Binder replacements against Geomicrobium FliJ

An arginine stood out on a helical face of the target, the flagellar protein FliJ from Geomicrobium: two acidic side chains and an asparagine of the 91-residue starting minibinder converged on it. All structures and binding effects here were inferred by computation, not observed.

Target sequence: MKGDYYDVSFSLQKLLQVKEKERDEQQKHFEVSRKQFEEAGYRLYHLLRDREQMIVGVEGYATSGTTIAALQTAQMASERMEKEILHVQGLANDARAKMNVQKDALHHATIELKKLEKLKVKQHETYRQEEKLFEQQQLDETATLLYIRQS

Starting binder: MSEDREKLKKALRAHRPFKKDPFEELIEVVKERKKKRDDDDDDKDDRLALALVDNFLEILKFLPESDERYIEFKDFILEQIEKLLGKKKKD

A model of the two together, with the target as the first chain:
């Protein structure tokens, strides 16, 4: 009886340790992917701000006048900027997709671990209740034997 | 129309919690308006801008409000949403 409980509790504790390690590993993977997404987003933000400054500069040339060569150079830089923005936006979208996969994996591992933790608590409570019942049965048997002898 | 823009501006400026993320509410308003229009080149640019806003909104969820990038991204998102709602046309 007690040996059976300890065998099951030891097996559950080993499984909990494995699942805890798996959850911790998924946490690390999510944190790495989150940082990668944030870095791609920050790179994209700066490109978009640089594009805004370039547009203001071109509008200034149209107002104050400049050389045709300067306008052509600005247009070529603008075209390269647009291609880079599209490229980095793709990188950000890819990083976000990877982060979301890791987020789902972490969520699943967390739920699985919580279910096992609750099972362990329930097994321990059941064992304590059975132990108390057994002790009460021993006290009742002793009292019955004493009563029989007095009669 | 202009009442919708003023409501959106007010929510973003207040930086106050709605029952929902205020930036996601603004994106949903823009999406609802665009569902009723035909596809053309203007819609392509609006879809690109919307995708940018969505990515930056997701990043904001991970940044504390004390982070310098939080303010930068929030201001940038506001500017992009104002462009989507047509504010650049004229005051």
């Amino acid at each position: 009886m007690k040996g059976d409980y300890y065998d099951v509790s030891f097996s559950l504790q080993k499984l909990l340790q494995v699942k805890e390690k798996e959850r911790d590993e998924q946490q690390k993977h999510f944190e790495v992917s989150r940082k990668q997404f944030e870095e791609a987003g920050y790179r994209l933000y700066h490109l978009l701000r640089d594009r805004e400054q370039m547009i203001v500069g071109v509008e200034g040339y149209a107002t104050s006048g400049t050389t045709i060569a300067a306008l052509q150079t600005a247009q070529m830089a603008s075209e390269r900027m647009e291609k880079e923005i599209l490229h980095v936006q793709g990188l950000a979208n890819d990083a976000r997709a990877k982060m979301n996969v890791q987020k789902d994996a972490l969520h699943h591992a967390t739920i699985e671990l919580k279910k096992l933790e609750k099972l362990k608590v329930k097994q321990h409570e059941t064992y304590r209740q059975e132990e108390k019942l057994f002790e009460q049965q021993q006290l009742d048997e002793t009292a019955t034997l004493l009563y029989i002898r007095q009669s | 129309m202009s009442e919708d823009r003023e409501k959106l501006k007010k929510a973003l400026r207040a930086h106050r919690p709605f029952k929902k993320d205020p930036f996601e509410e603004l994106i949903e308003v823009v999406k609802e308006r665009k569902k009723k229009r035909d596809d053309d080149d203007d819609d392509k640019d609006d879809r690109l801008a919307l995708a940018l806003v969505d990515n930056f909104l997701e990043i904001l969820k991970f940044l504390p409000e004390s982070d310098e990038r939080y303010i930068e991204f929030k201001d940038f998102i506001l500017e992009q949403i104002e462009k989507l709602l047509g504010k650049k046309k004229k005051d």

Binder helix 3 met that arginine, R96, through D54, N55 and E58, while helix 4 lay over target Y42 and Y45. Each mutant was made from, and compared with, the incumbent, meaning the best design up to that point.

For F62D, the call was weakened predicted binding. In helix 3, the phenylalanine had rested against target F30, R34 and M99, whereas aspartate reached only R34. Losing the ring's nonpolar cover probably outweighed the salt bridges gained elsewhere, and F62 stayed.

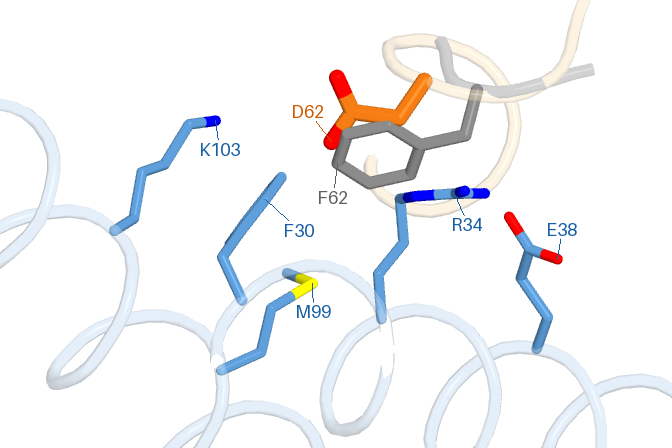
F62D, with the old side chain in gray, the new in orange, and target F30, R34, M99 and K103 in blue. Here and below, any dashes link polar atoms that lie close in one sampled model; the text goes by what most predictions agree on, which may be fewer bonds.

When it came to D42L+E79Q+G86A, predicted binding stayed about where it was. Neither loop position, 42 or 86, engaged the target. In helix 4, glutamine gave up a salt bridge to target R49 but also removed a negative charge beside target E52, possibly an even trade. The incumbent remained.

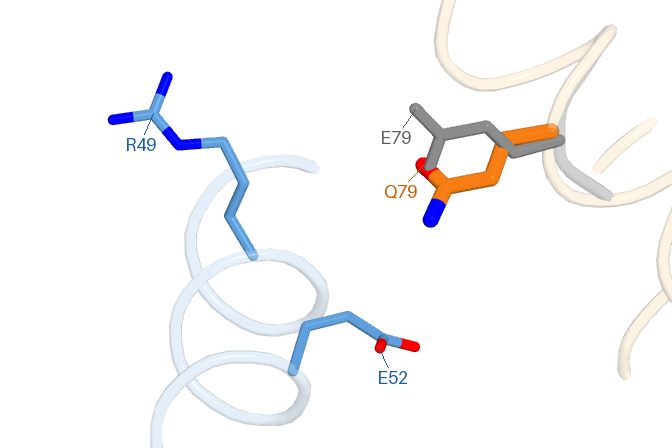
E79Q with target R49 and E52.

The computed consequence of E72M was preserved binding, and it was not adopted. Both side chains lay against target Y45 from helix 4, suggesting that this contact needed no negative charge.

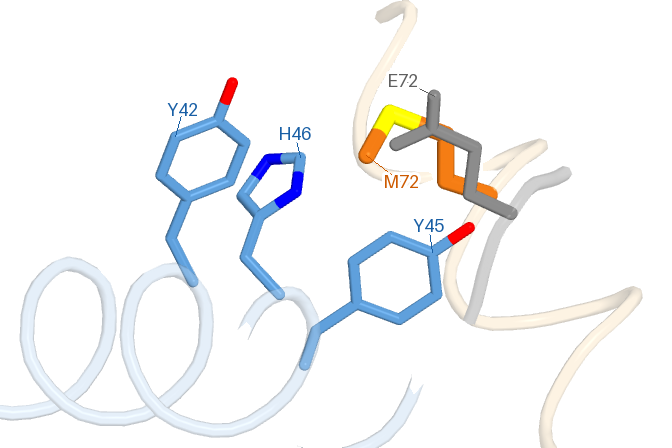
E72M with target Y42, Y45 and H46.

In terms of predicted binding, F62Y+E72Q+F76I made the binder superior to the incumbent. Y62 kept the ring contacts with target F30, R34 and M99 and added a hydrogen bond to target K103, as its hydroxyl allowed. On helix 4, Q72 still touched target Y45, and I76 covered target Y45, L48 and R49 as phenylalanine had. The new bond was a plausible contributor, though no replacement was tested alone. All three were carried forward.

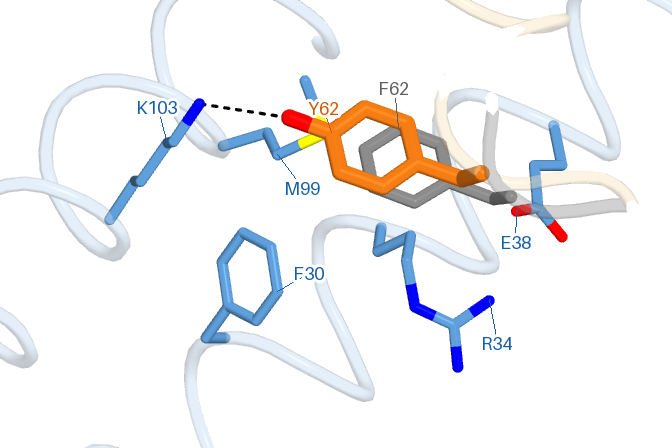
F62Y with target F30, R34, M99 and K103.

The L48Y+D54Y+F56W mutant looked like a far worse binder in the model and was dropped. On helix 3, binder L48 had touched target L86, D54 had paired with target R96, and F56 had nestled among target G41, L44, Y45 and L48. The mutant could not be placed reliably, so crowding by larger rings and loss of the salt bridge remained only possible causes.

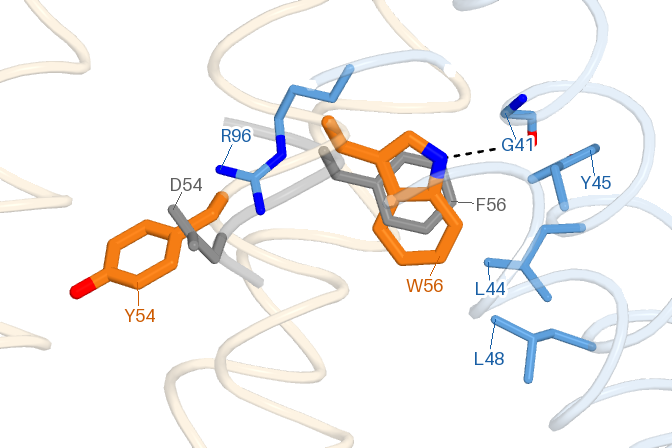
F56W and D54Y with target G41, L44, Y45, L48 and R96.

I59V was predicted to make the binder tighter than the incumbent. Valine, one carbon smaller, sat against target F37 and E38 from helix 3 just as isoleucine had, while binder N55 lost its contact with F37. The contacts did not explain the gain. V59 was carried forward.

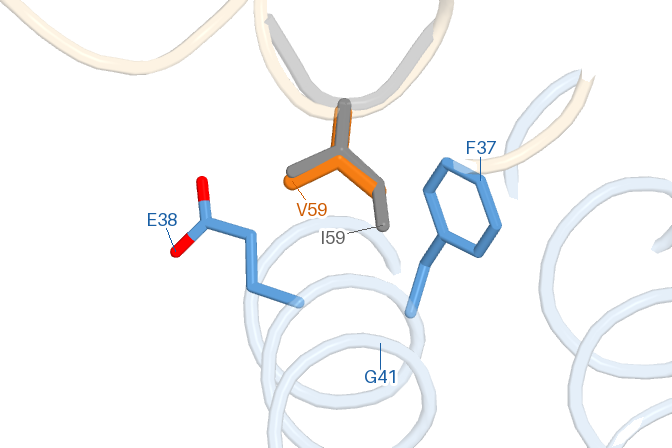
I59V with target F37, E38 and G41.

For P22T, the computed call was weakened binding, and proline was retained. Neither residue at this helix 2 position held a lasting target contact. Proline restricts the backbone and may have supported the binder's fold, but the interface offered no explanation.

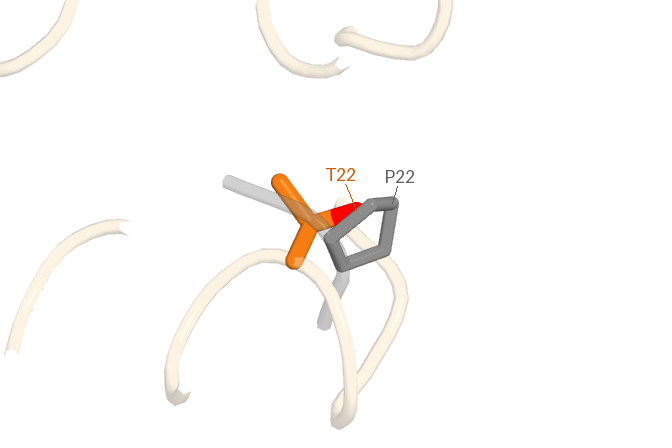
P22T, with no target residue near enough to draw.

As for L52A+L57I+E79Q, modelled binding held roughly steady. On helix 3, A52 kept target L44 but lost target L48, and position 57 stayed out of the interface. Q79 gave up the bridge to target R49, while binder D45 gained one to target R51, perhaps in compensation. The incumbent stood.

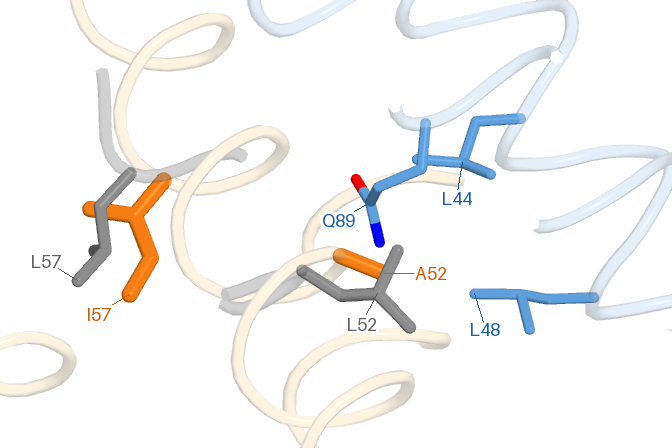
L52A and L57I with target L44, L48 and Q89.

The expected consequence of Q72M was essentially preserved binding, so Q72 stayed. Methionine leaned on target Y45 as glutamine had. Together with E72M, this suggested that several long, flexible side chains could serve against that ring.

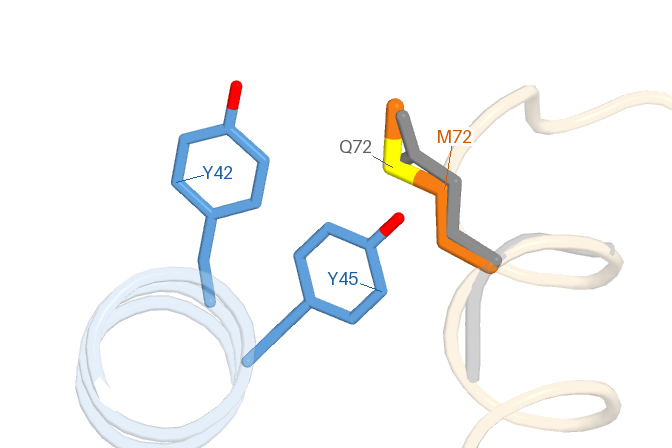
Q72M with target Y42 and Y45.

In predicted binding, V29I+L52A+E79Q put the binder on par with the incumbent and was set aside. Position 29 in helix 2 had no stable target contact with either side chain. A52 only grazed the target leucines that L52 had pressed against, and Q79 exchanged the bridge to target R49 for contact with target E52. Neither original interaction appeared essential.

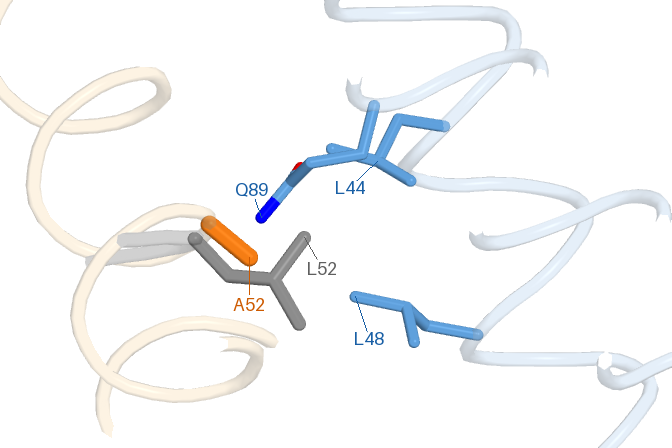
L52A with target L44, L48 and Q89.

The lone L52A mutant looked neither better nor worse in the model and was not kept. Alanine merely brushed target L44, L48 and Q89, while binder Q72 gained a hydrogen bond to target Y42. The leucine's hydrophobic bulk seemed to bring little net benefit.

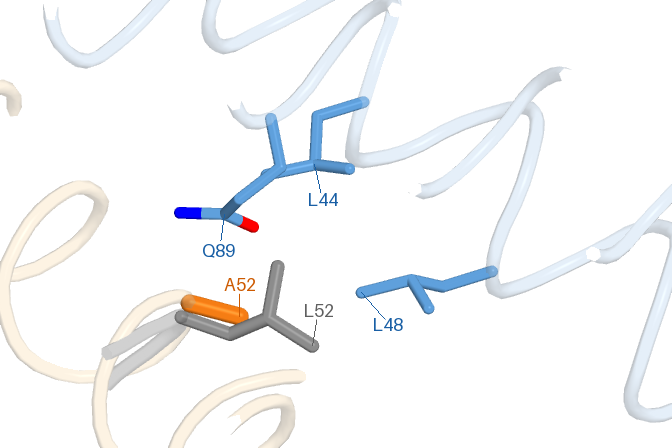
L52A beside target L44, L48 and Q89.

D21P+L52A+F73M was predicted to leave the binder neither tighter nor looser. Loop position 21 formed no persistent target contact, and A52 again made only light ones. On helix 4, M73 retained target Y42 and Y45 but lost G41, suggesting that a flexible nonpolar chain could stand in for the ring. None was adopted.

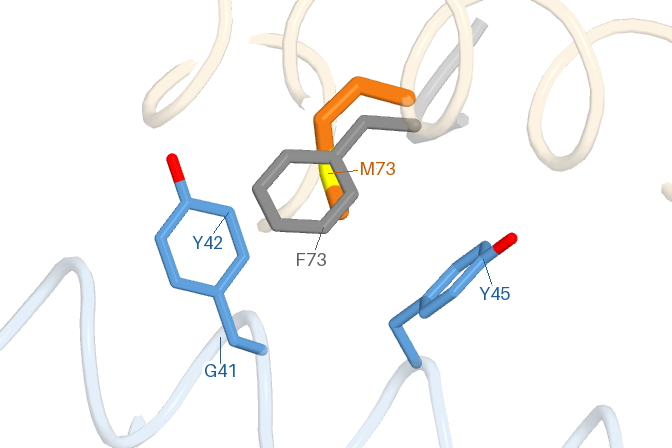
F73M with target G41, Y42 and Y45.

For D54E, the prediction was weakened binding. Aspartate had formed a salt bridge with target R96, but glutamate hardly touched it. Because the charge was the same, the extra methylene probably put the carboxylate out of position. D54 was retained.

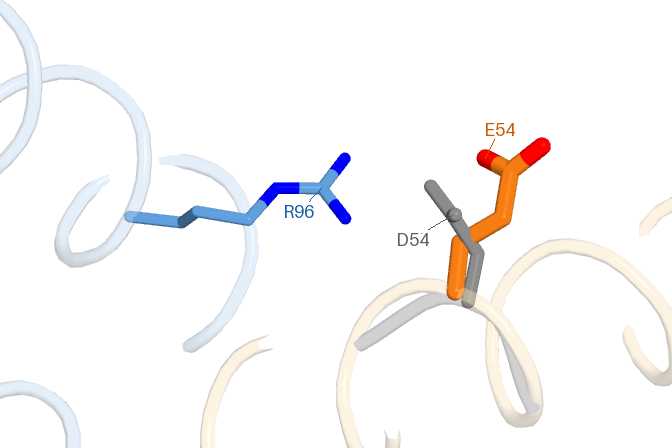
D54E with target R96.

When it came to Q72Y+F73L+K83Y, predicted binding got far worse, and the mutant was discarded. Along helix 4, Q72 had touched target Y45, F73 had covered target G41, Y42 and Y45, and K83 had sat near the similarly charged target R51. No dependable bound arrangement emerged. The new tyrosines or the leucine may have fitted poorly, but their effects could not be separated.

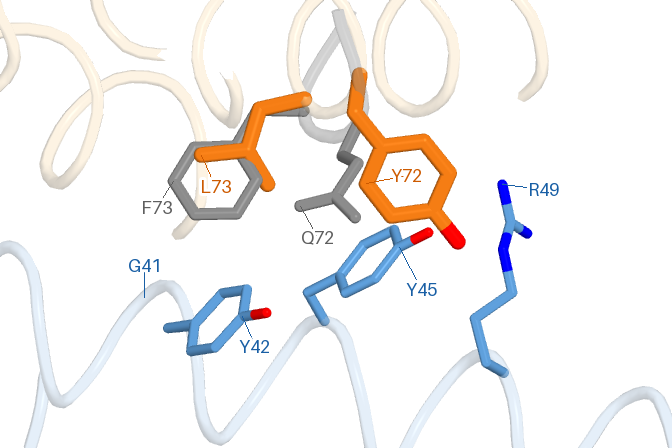
F73L and Q72Y laid onto the earlier design's pose, with target G41, Y42, Y45 and R49.

The computed consequence of A51Y+D54V+F73L was greatly weakened binding, with the binder's placement left uncertain. The backbone of A51 in helix 3 had hydrogen-bonded to target Q89, so tyrosine may have lacked room there, and valine could not reproduce the bridge from D54 to target R96. F73L again removed the ring beside target Y42 and Y45, but was never tested alone. The incumbent remained.

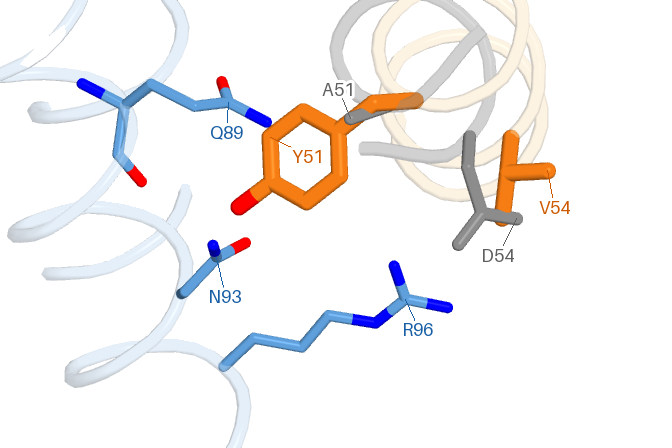
A51Y and D54V laid onto the earlier design's pose, with target Q89, N93 and R96.

In terms of expected binding, L52R made the binder far inferior to the incumbent and was rejected. Leucine had lain against target L44 and L48, and arginine yielded no trustworthy complex. Since alanine was tolerated, the likely problem was forcing a long, charged side chain onto a nonpolar patch.

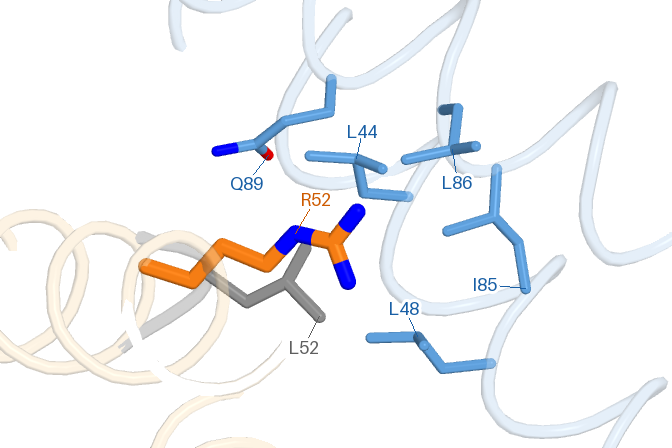
L52R laid onto the earlier design's pose, with target L44, L48, I85, L86 and Q89.

The F56L+F73I+E79Q mutant looked about as good a binder as the incumbent in the model. L56 only skimmed the surface F56 had covered, I73 kept target Y42 and Y45, and Q79 lost the bridge to target R49. New hydrogen bonds from binder Q72 to target Y42 and binder Q80 to target R51 may have offset the losses. These replacements were not kept.

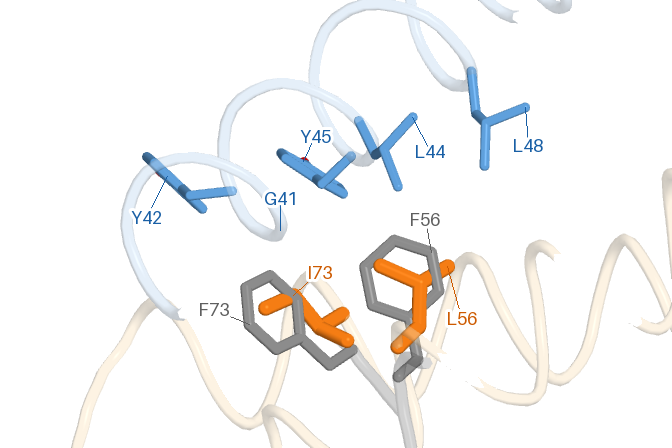
F56L and F73I with target G41, Y42, L44, Y45 and L48.

L52A+Q72K+D91Q was predicted to make the binder tighter than the incumbent. K72 kept the contact with target Y45 and also lay against target Y42 and hydrogen-bonded to it, a pairing suited to lysine's long carbon chain and terminal amine. A52 touched the target only lightly, and loop position 91 had no steady partner. As L52A alone had been neutral, K72 was the likeliest contributor, though it was not isolated. All three were carried forward.

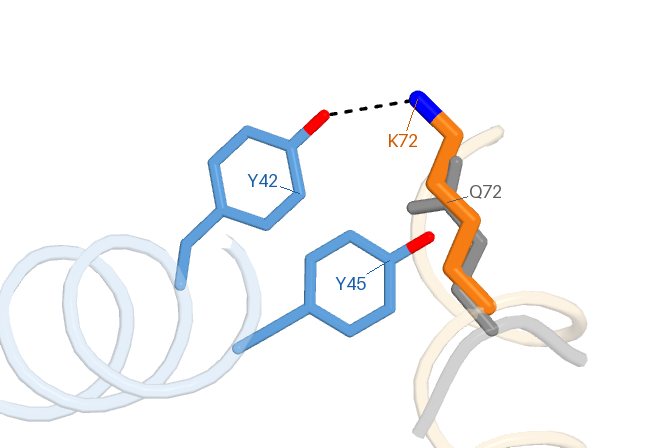
Q72K with target Y42 and Y45.

The best design overall carried L52A+I59V+F62Y+E72K+F76I+D91Q relative to the start. It was predicted to bind far better than the starting binder, with a confidently modelled interface.

Final binder: MSEDREKLKKALRAHRPFKKDPFEELIEVVKERKKKRDDDDDDKDDRLALAAVDNFLEVLKYLPESDERYIKFKDIILEQIEKLLGKKKKQ

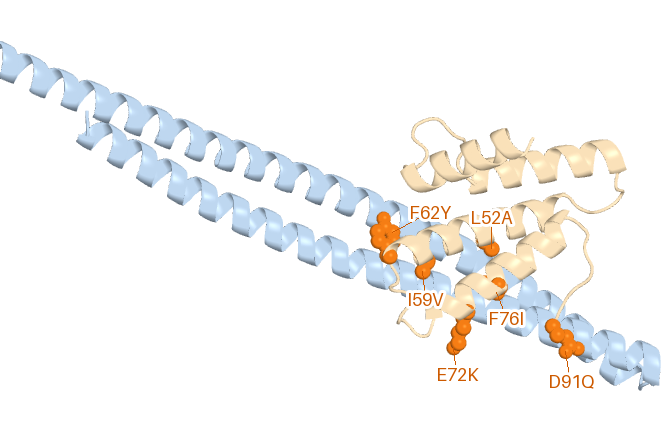
The whole final complex, with the target in pale blue, the binder in pale orange and side chains that differ from the start as orange spheres.

The predictions favored a helix 3 that surrounded target R96 with a short acid at 54, asparagine at 55 and glutamate at 58, although the latter two were never varied. They also favored valine at binder position 59 and an aromatic ring at 62, where tyrosine could reach target K103. Binder F56 and nonpolar side chains at 73 and 76 covered the surface around target Y45, with some freedom in shape, and lysine at 72 engaged both target tyrosines. Binder position 52 needed no more than alanine, and the salt bridge from 79 appeared dispensable. The predictions disfavored arginine at 52, glutamate at 54, aspartate at 62 and threonine at 22, along with the combinations that put new bulky rings at 48, 51, 54, 56, 72 or 83.